# Substitutions in a minibinder against an Actinomycetes ATPase

The target is an ATPase from Actinomycetes, possibly a single domain of it.

Target sequence: MAPTSQPPQQDQTPPTKQKPESTTDQVYQIFIRATPEEIWNAIIQPEFSAKYFYGSRVETTAESGSPFRYLSPDGESLWGDETVIESDRPFRLVVGWRSLYDTELAAEPTSRVTWEIRRHDDSVSLLTVIHDHLGASPRTAEQVSGPGWMMVLSGLKTVLETGHGLTEPTS

Starting binder: SDENLSDRERSLKLQQEFFKRLKEEAKANPEYKGVNAGMMMIITYEAMLDYKKEGGKLSIEDYVEKYGEKYAKLLLKLAKKFNQ

Predicted structure:
């Protein structure tokens, strides 16, 4: 056998035409007067999601590979039923995302939502939400992401800072 | 079969039919400018609560037909609050 010692060949082929991540990918960042653990709990506990997420009740253990669901306020209807992809409490939670309450949204492939939490100082944390893998999910990108996330995150901040949601009934 | 659907599956179907009805109204009428999925879910959930209070006397389809316009008007009212 004649061993051949050659340096690795440089790839001289034209660059692969690989598009970047979908331009519908969305990133939201807000500062919250709360600890990372408090923000984490507001993401995974139904008594919090009910106040900031359109009445929905999140149902999850937040363990990687476990379910990540949103239920109706009475717990009887699935609004979303996905999986925890990655979990590093209280700093990073990555979940699948697919809206079940509309047949056209439910027909789109699962997208991805990343919750990243970083302590900013002694009293303030930065929450980053990334909604991506939306390239094959244009209705989800248009109808669910965008201003909808702004309302949800504003509500989450308000609940953590005041105990009340933005849209809680008065009188 | 449909009669063996869990309560959760039946509730999902009702939710999808109301949501579809609201989405069709919002597409057809420019007064709904700015309506998003969250607003429609708020109104859809209100409709689901009302349906449950009636004890399922109407089929899902009949309930949506009978009351769809009522909830479309509530959606419009909600949308106007967000646009101020």
């Amino acid at each position: 056998m004649a061993p051949t010692s050659q340096p690795p060949q440089q790839d001289q082929t034209p660059p692969t035409k690989q598009k970047p991540e979908s331009t519908t990918d969305q990133v939201y960042q807000i500062f919250i007067r709360a600890t990372p653990e408090e923000i984490w709990n507001a993401i995974i506990q139904p008594e919090f999601s009910a106040k900031y997420f359109y009445g929905s009740r999140v149902e999850t253990t937040a363990e990687s590979g476990s379910p990540f669901r949103y239920l109706s306020p009475d717990g009887e209807s699935l609004w979303g039923d996905e999986t925890v992809i990655e979990s590093d409490r209280p700093f990073r939670l990555v979940v699948g995302w697919r809206s079940l309450y509309d047949t056209e949204l439910a027909a789109e492939p699962t997208s991805r939502v990343t919750w990243e939490i970083r302590r900013h100082d002694d009293s303030v944390s930065l929450l980053t939400v990334i909604h991506d893998h939306l390239g094959a999910s244009p209705r989800t990108a248009e109808q669910v992401s965008g201003p909808g996330w702004m309302m949800v995150l504003s509500g989450l901040k308000t609940v953590l800072e005041t105990g009340h949601g933005l849209t809680e009934p008065t009188s | 079969s449909d009669e063996n659907l869990s309560d959760r599956e039946r509730s999902l179907k009702l939710q999808q039919e109301f949501f579809k009805r609201l989405k069709e109204e919002a597409k057809a009428n420019p007064e709904y400018k700015g309506v998003n999925a969250g607003m429609m879910m708020i109104i859809t959930y209100e409709a689901m609560l009302d349906y449950k209070k009636e004890g399922g006397k109407l089929s899902i389809e009949d309930y949506v037909e009978k009351y769809g316009e009522k909830y479309a008007k509530l959606l419009l009212k909600l949308a106007k609050k967000f646009n101020q």

All structures and outcomes here are computed rather than measured, with each change in binding reflecting how a structure prediction model scores that variant's interface.

## Contacts from helices 3 and 2

The first variant, F82→V, shortens a binder side chain in helix 3 that rests against target M151. Predicted binding is about the same, so the starting design remains the incumbent, the best design so far. V82 makes no consistent contact, which suggests that the M151 contact contributes little.

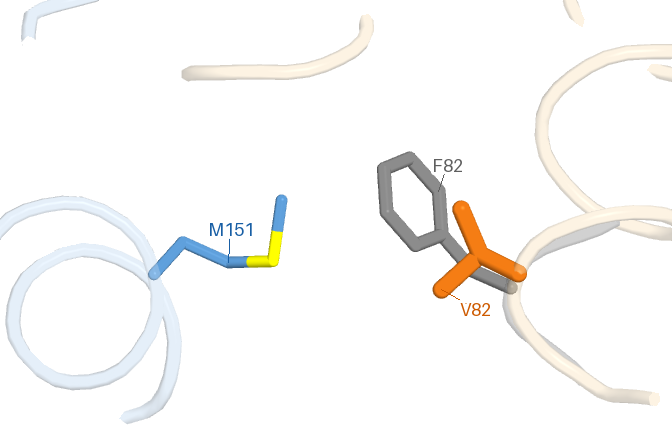
F82→V near target M151, with the old side chain gray, the new one orange and target residues blue. The close-ups each come from a single predicted structure, whose polar contacts are dashed; the text follows the consensus of the predictions, so the two can differ.

In binder helix 2, I42→T replaces an isoleucine lying against target Y54. The variant ranks about level with the incumbent and is set aside. T42 only grazes Y54, and binder Q15 stops leaning on target W79, so neither of those close fits seems essential here.

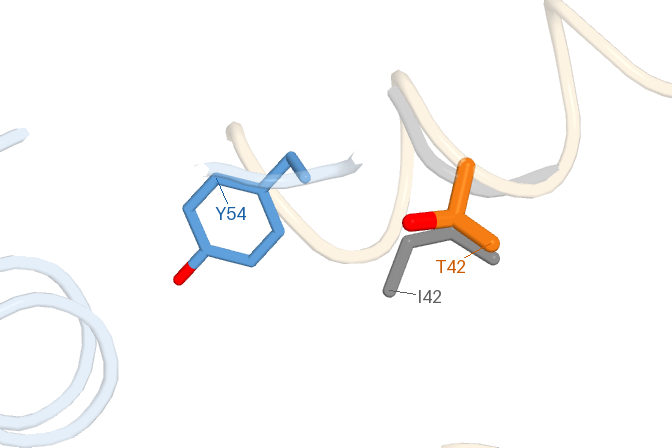
I42→T beside target Y54.

## Around target Y101

F19→W enlarges a helix 1 ring that sits against target loop residues Y101 and D102. The predicted gain is large, and this variant becomes the incumbent. W19 keeps both contacts and adds a hydrogen bond to D102, a likely source of the gain, since tryptophan has a ring NH that phenylalanine lacks. The pose also shifts: binder R8 gains a hydrogen bond to the backbone of target G75, while binder I42 leaves target Y54.

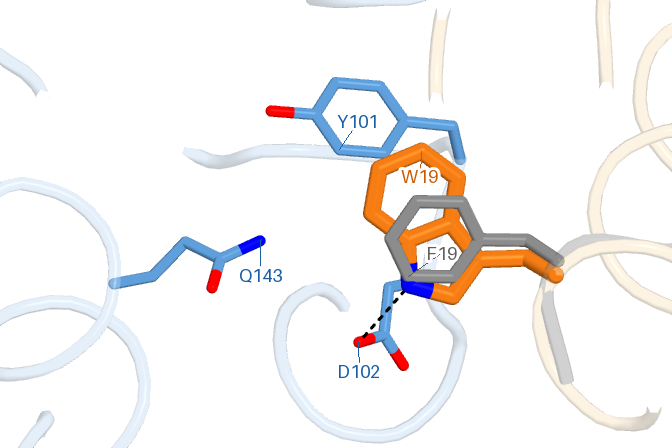
F19→W with target Y101, D102 and Q143, the old binder laid onto the new pose.

A37→M lengthens a helix 2 residue that just brushes target Q143. The score hardly moves, and alanine stays. M37 reaches target Y54, Y101 and Q143, so there appears to be room for a flexible side chain, although the extra contact earns nothing.

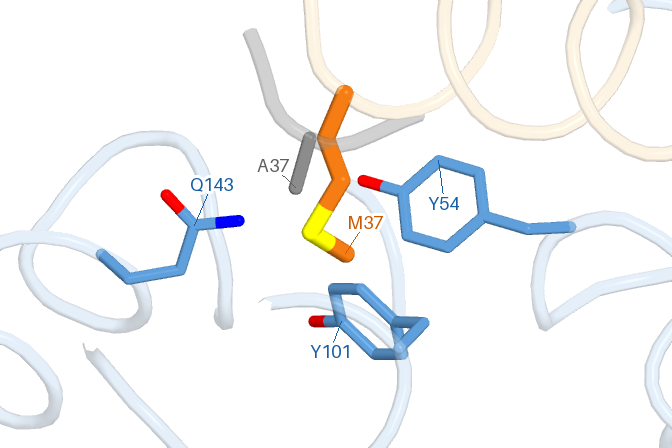
A37→M among target Y54, Y101 and Q143.

## Helix 2, from target P73 to Y54

D7→P/Y45→S alters both a helix 1 aspartate that skims target E76 and a helix 2 tyrosine that lies against target P73, D74 and W79. The pair is superior by the score, and both substitutions are carried forward. P7 has no persistent contact, S45 retains only P73, and binder R8 loses its contacts with target G75, E76 and S77. These losses do not explain the gain. Removing a negative charge near E76 or relieving crowding at position 45 might help, but neither substitution can be credited alone.

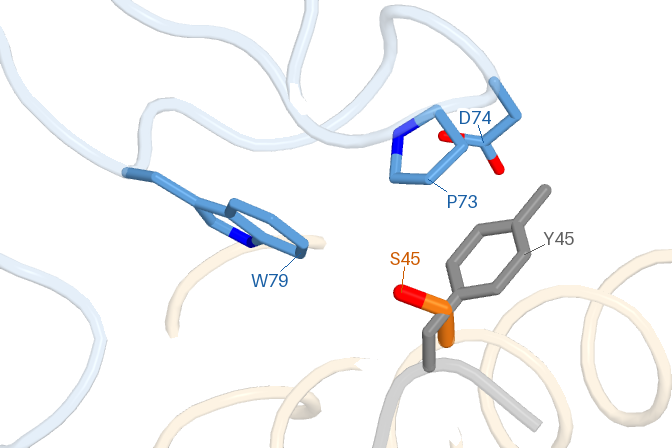
Y45→S with target P73, D74 and W79.

G38→V adds a branched side chain where helix 2 makes only glancing contact with target Y54. Predicted binding is weaker, so glycine is kept. V38 meets target Y54 and P147, but its bulk may hinder the close approach of the helix.

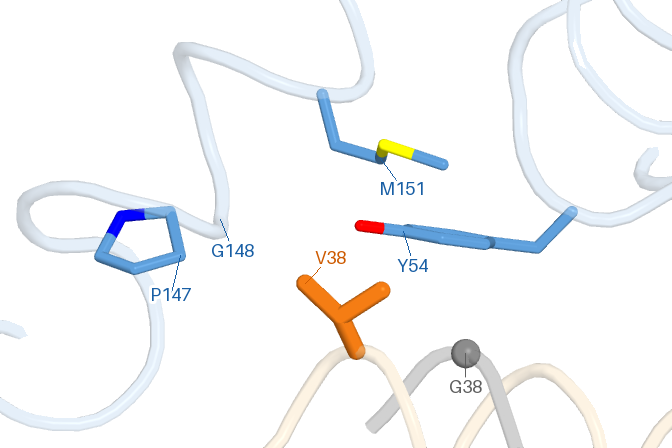
G38→V with target Y54, P147, G148 and M151.

S45→I puts a larger, hydrophobic residue in place of the serine touching target P73. This variant ranks far lower and is dropped. I45 contacts target W79 instead, binder Q15 no longer rests on target W79 and Y101, and binder I42 returns to target Y54. Isoleucine's branching close to the backbone may disturb how both helices settle around W79.

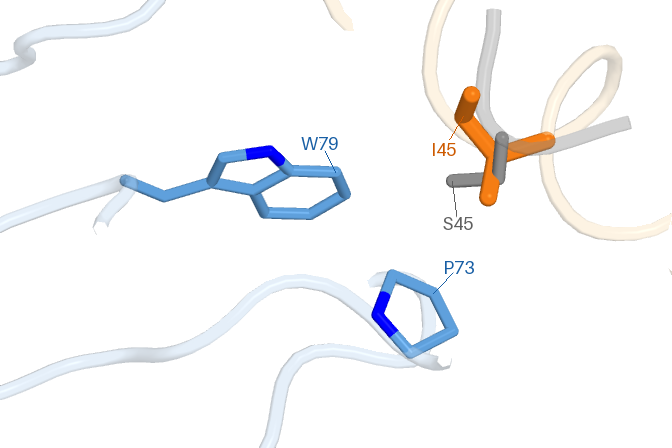
S45→I with target P73 and W79.

A37→P replaces the alanine that now sits against target Q143. The result is a large predicted loss, and the incumbent stands. P37 keeps only a faint contact with Q143. Since methionine is tolerated here, the likely trouble is proline's constrained backbone and missing amide hydrogen rather than its size.

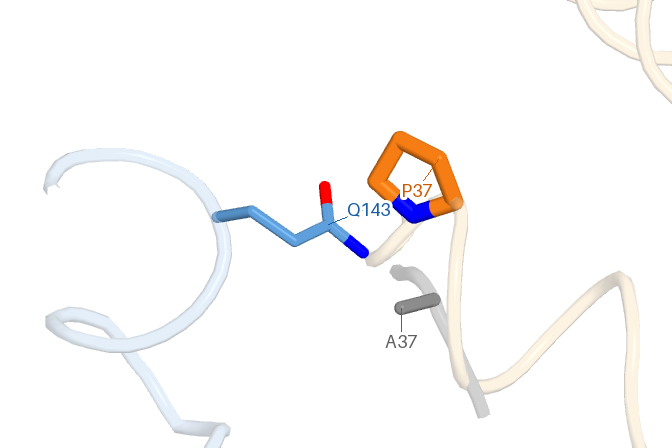
A37→P beside target Q143.

G38→F places an aromatic ring at the glycine that grazes target Y54. It is predicted to bind more weakly and is not retained. F38 does lie against Y54, but the losses with both valine and phenylalanine suggest that this spot has little room to spare.

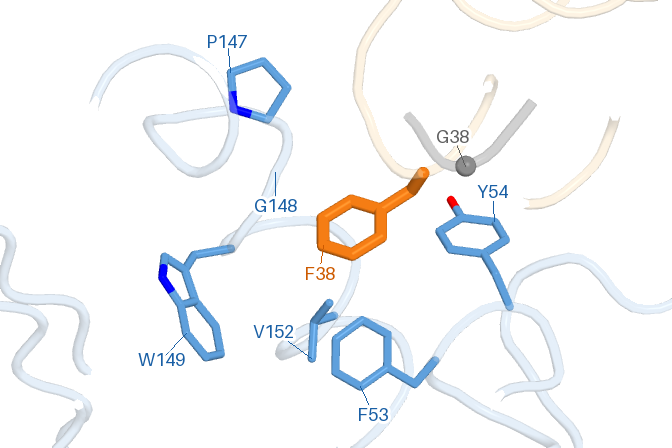
G38→F with target F53, Y54, P147, G148, W149 and V152.

## The acidic patch at target D102 and E104

K23→M removes the charge from a helix 1 residue that forms salt bridges with target D102 and E104. The variant is inferior by the score, so lysine stays. M23 finds no lasting partner. Methionine is nearly as long as lysine, which points to the positive charge as the useful feature.

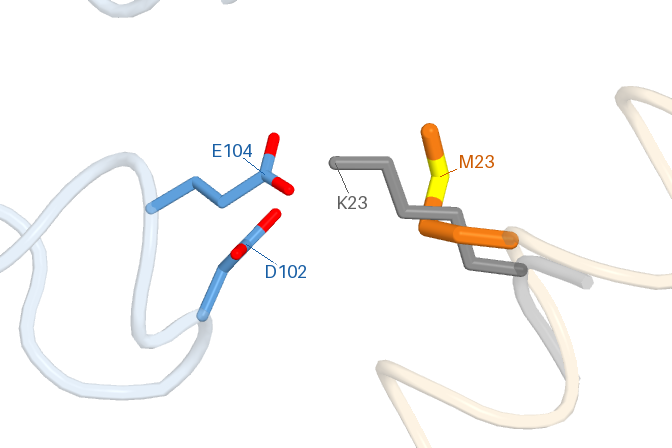
K23→M near target D102 and E104.

W19→F restores the starting residue where tryptophan contacts target Y101 and hydrogen-bonds to D102. It ranks lower, and tryptophan is retained. F19 still touches both residues but cannot make the hydrogen bond, supporting the idea that this bond matters, though the smaller ring could also contribute.

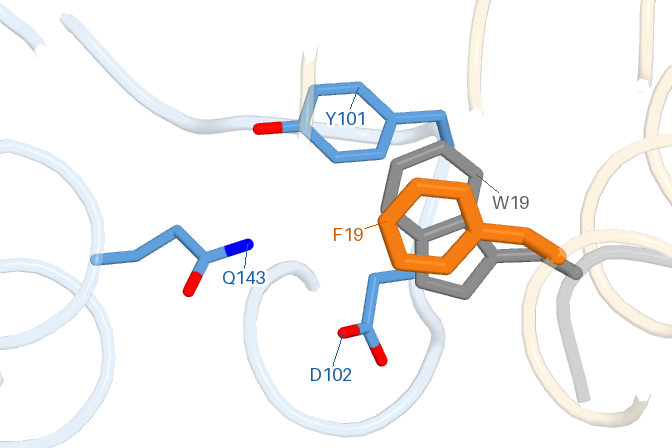
W19→F with target Y101, D102 and Q143.

K23→N puts a short, neutral amide in place of the lysine bridging target D102 and E104. Predicted binding weakens, leaving the incumbent unchanged. Like methionine, N23 makes no stable contact, so polarity alone seems a poor replacement for a positive charge on a long side chain.

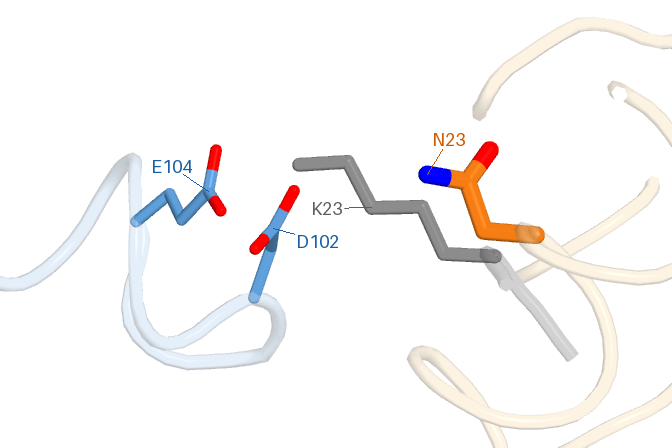
K23→N near target D102 and E104.

## The target's aromatic cluster and flanking loops

M41→F changes a helix 2 residue nestled among target Y54, W79 and Y101. The variant is predicted to bind more tightly and becomes the incumbent. F41 has the same neighbours, so the gain probably comes from fit: a flat, rigid ring may suit these aromatic side chains better than flexible methionine does.

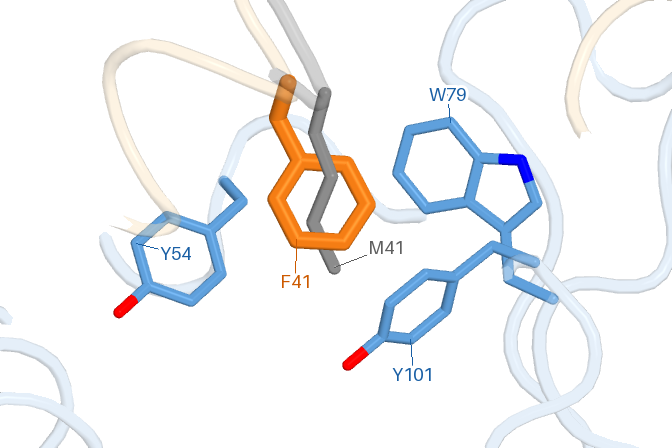
M41→F among target Y54, W79 and Y101.

W19→K trades the ring that rests on target Y101 and bonds to D102 for a flexible, positively charged chain. Predicted binding is far weaker, and the substitution is discarded. The model cannot place this binder reliably, so its contacts cannot be read. Presumably a charge near D102 cannot make up for the missing aromatic surface.

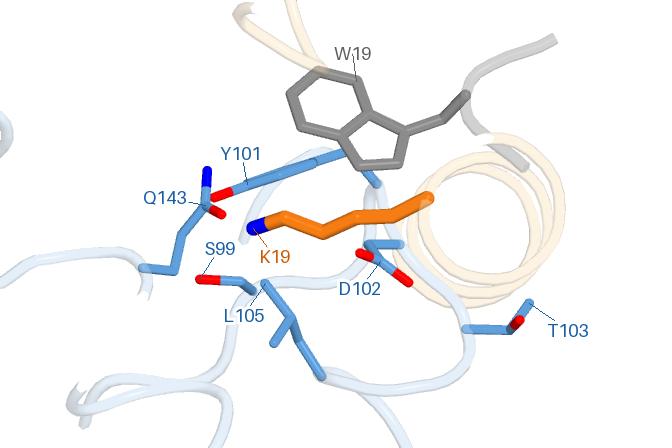
W19→K, laid onto the earlier design's pose, with target S99, Y101, D102, T103, L105 and Q143.

R8→P/F41→I changes helices 1 and 2 together. In the incumbent, R8 hydrogen-bonds to the backbone of target G75 and lies along E76 and L78, while F41 contacts target Y54, W79 and Y101. The pair brings a predicted loss, and neither substitution is kept. I41 has the same aromatic partners, and P8 makes only a backbone hydrogen bond to target S77. Binder S11 loses its hold on target E76 and S77, while binder Q15 and S45 gain contacts with target W79, as binder I42 does with target Y54. A loosened grip on the loop, the missing ring or both could be responsible.

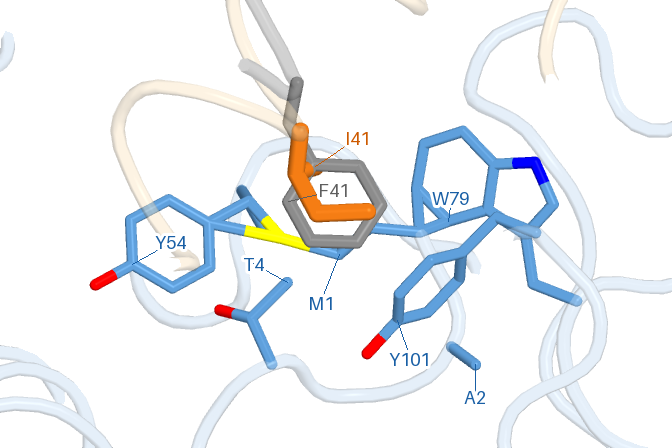
F41→I with target residues including Y54, W79 and Y101.

Q16→V replaces a helix 1 glutamine that hydrogen-bonds to the backbone of target L100 and touches Y101 and T103. This variant is far inferior by the score, so glutamine remains. V16 reaches only Y101, and binder S11 and L12 no longer nestle against target S77 and L100, respectively. The long amide side chain probably anchors this stretch of helix in a way that short, nonpolar valine cannot.

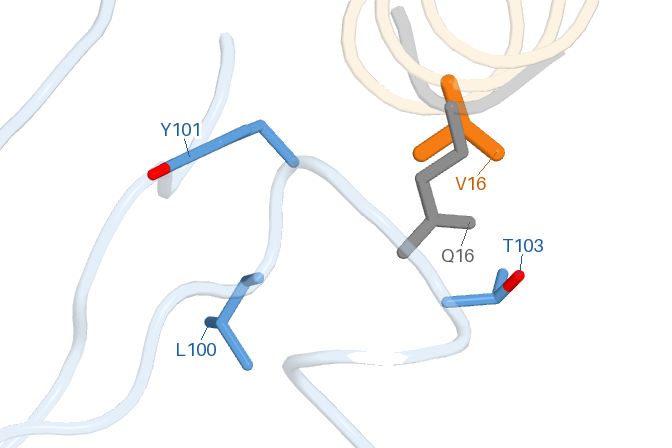
Q16→V with target L100, Y101 and T103.

W19→F, now with F41 present, again replaces the tryptophan that meets target Y101 and D102. It ranks lower than the incumbent, which is kept. F19 preserves the nonpolar contacts but lacks the hydrogen bond to D102, suggesting that tryptophan's advantage holds with either methionine or phenylalanine at position 41.

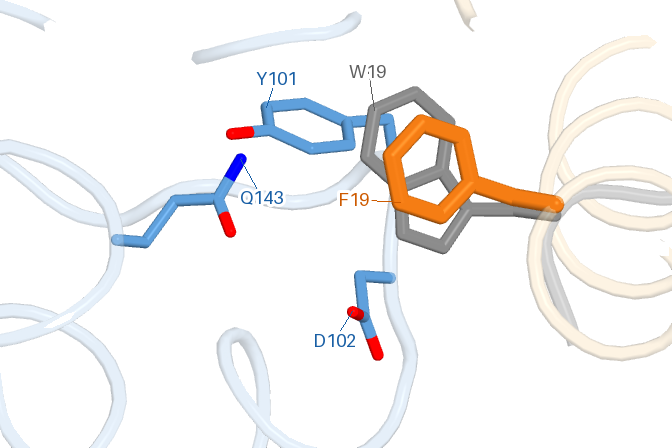
W19→F beside target Y101, D102 and Q143.

## The interface as a whole

The best design overall carries D7→P/F19→W/M41→F/Y45→S. It ranks far higher than the start, and its interface is predicted with confidence.

Final binder: SDENLSPRERSLKLQQEFWKRLKEEAKANPEYKGVNAGMMFIITSEAMLDYKKEGGKLSIEDYVEKYGEKYAKLLLKLAKKFNQ

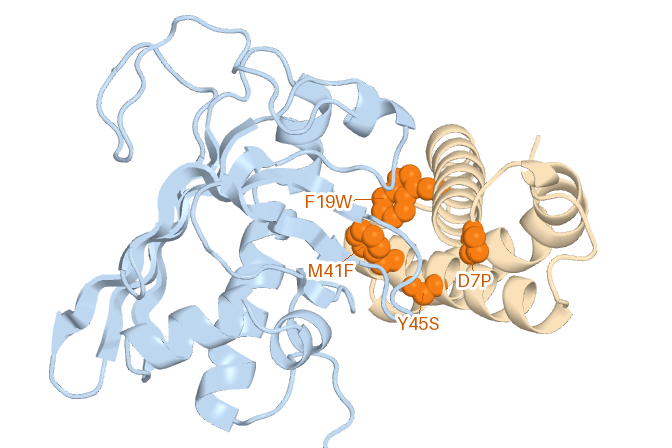
The final complex, with the target pale blue, the binder pale orange and side chains that differ from the start as orange spheres.

The predictions favor a binder that meets the target's aromatic cluster with rings of its own: phenylalanine at 41 among target Y54, W79 and Y101, and tryptophan at 19, covering Y101 while hydrogen-bonding to D102. Beside these, they favor glutamine at 16 to reach the backbone of target L100, and lysine at 23 to pair with target D102 and E104. In the final model, binder R8, S11, L12 and K52 also engage the target loop from G75 to L78, though none is tested alone.

On helix 2, the predictions prefer glycine at 38 to bulkier residues and serine at 45 to isoleucine, while accepting alanine or methionine at 37. Binder positions 42 and 82 appear indifferent to the substitutions tried. The changes to avoid most, judging by predicted binding, are lysine at 19, valine at 16, proline at 37 and isoleucine at 45.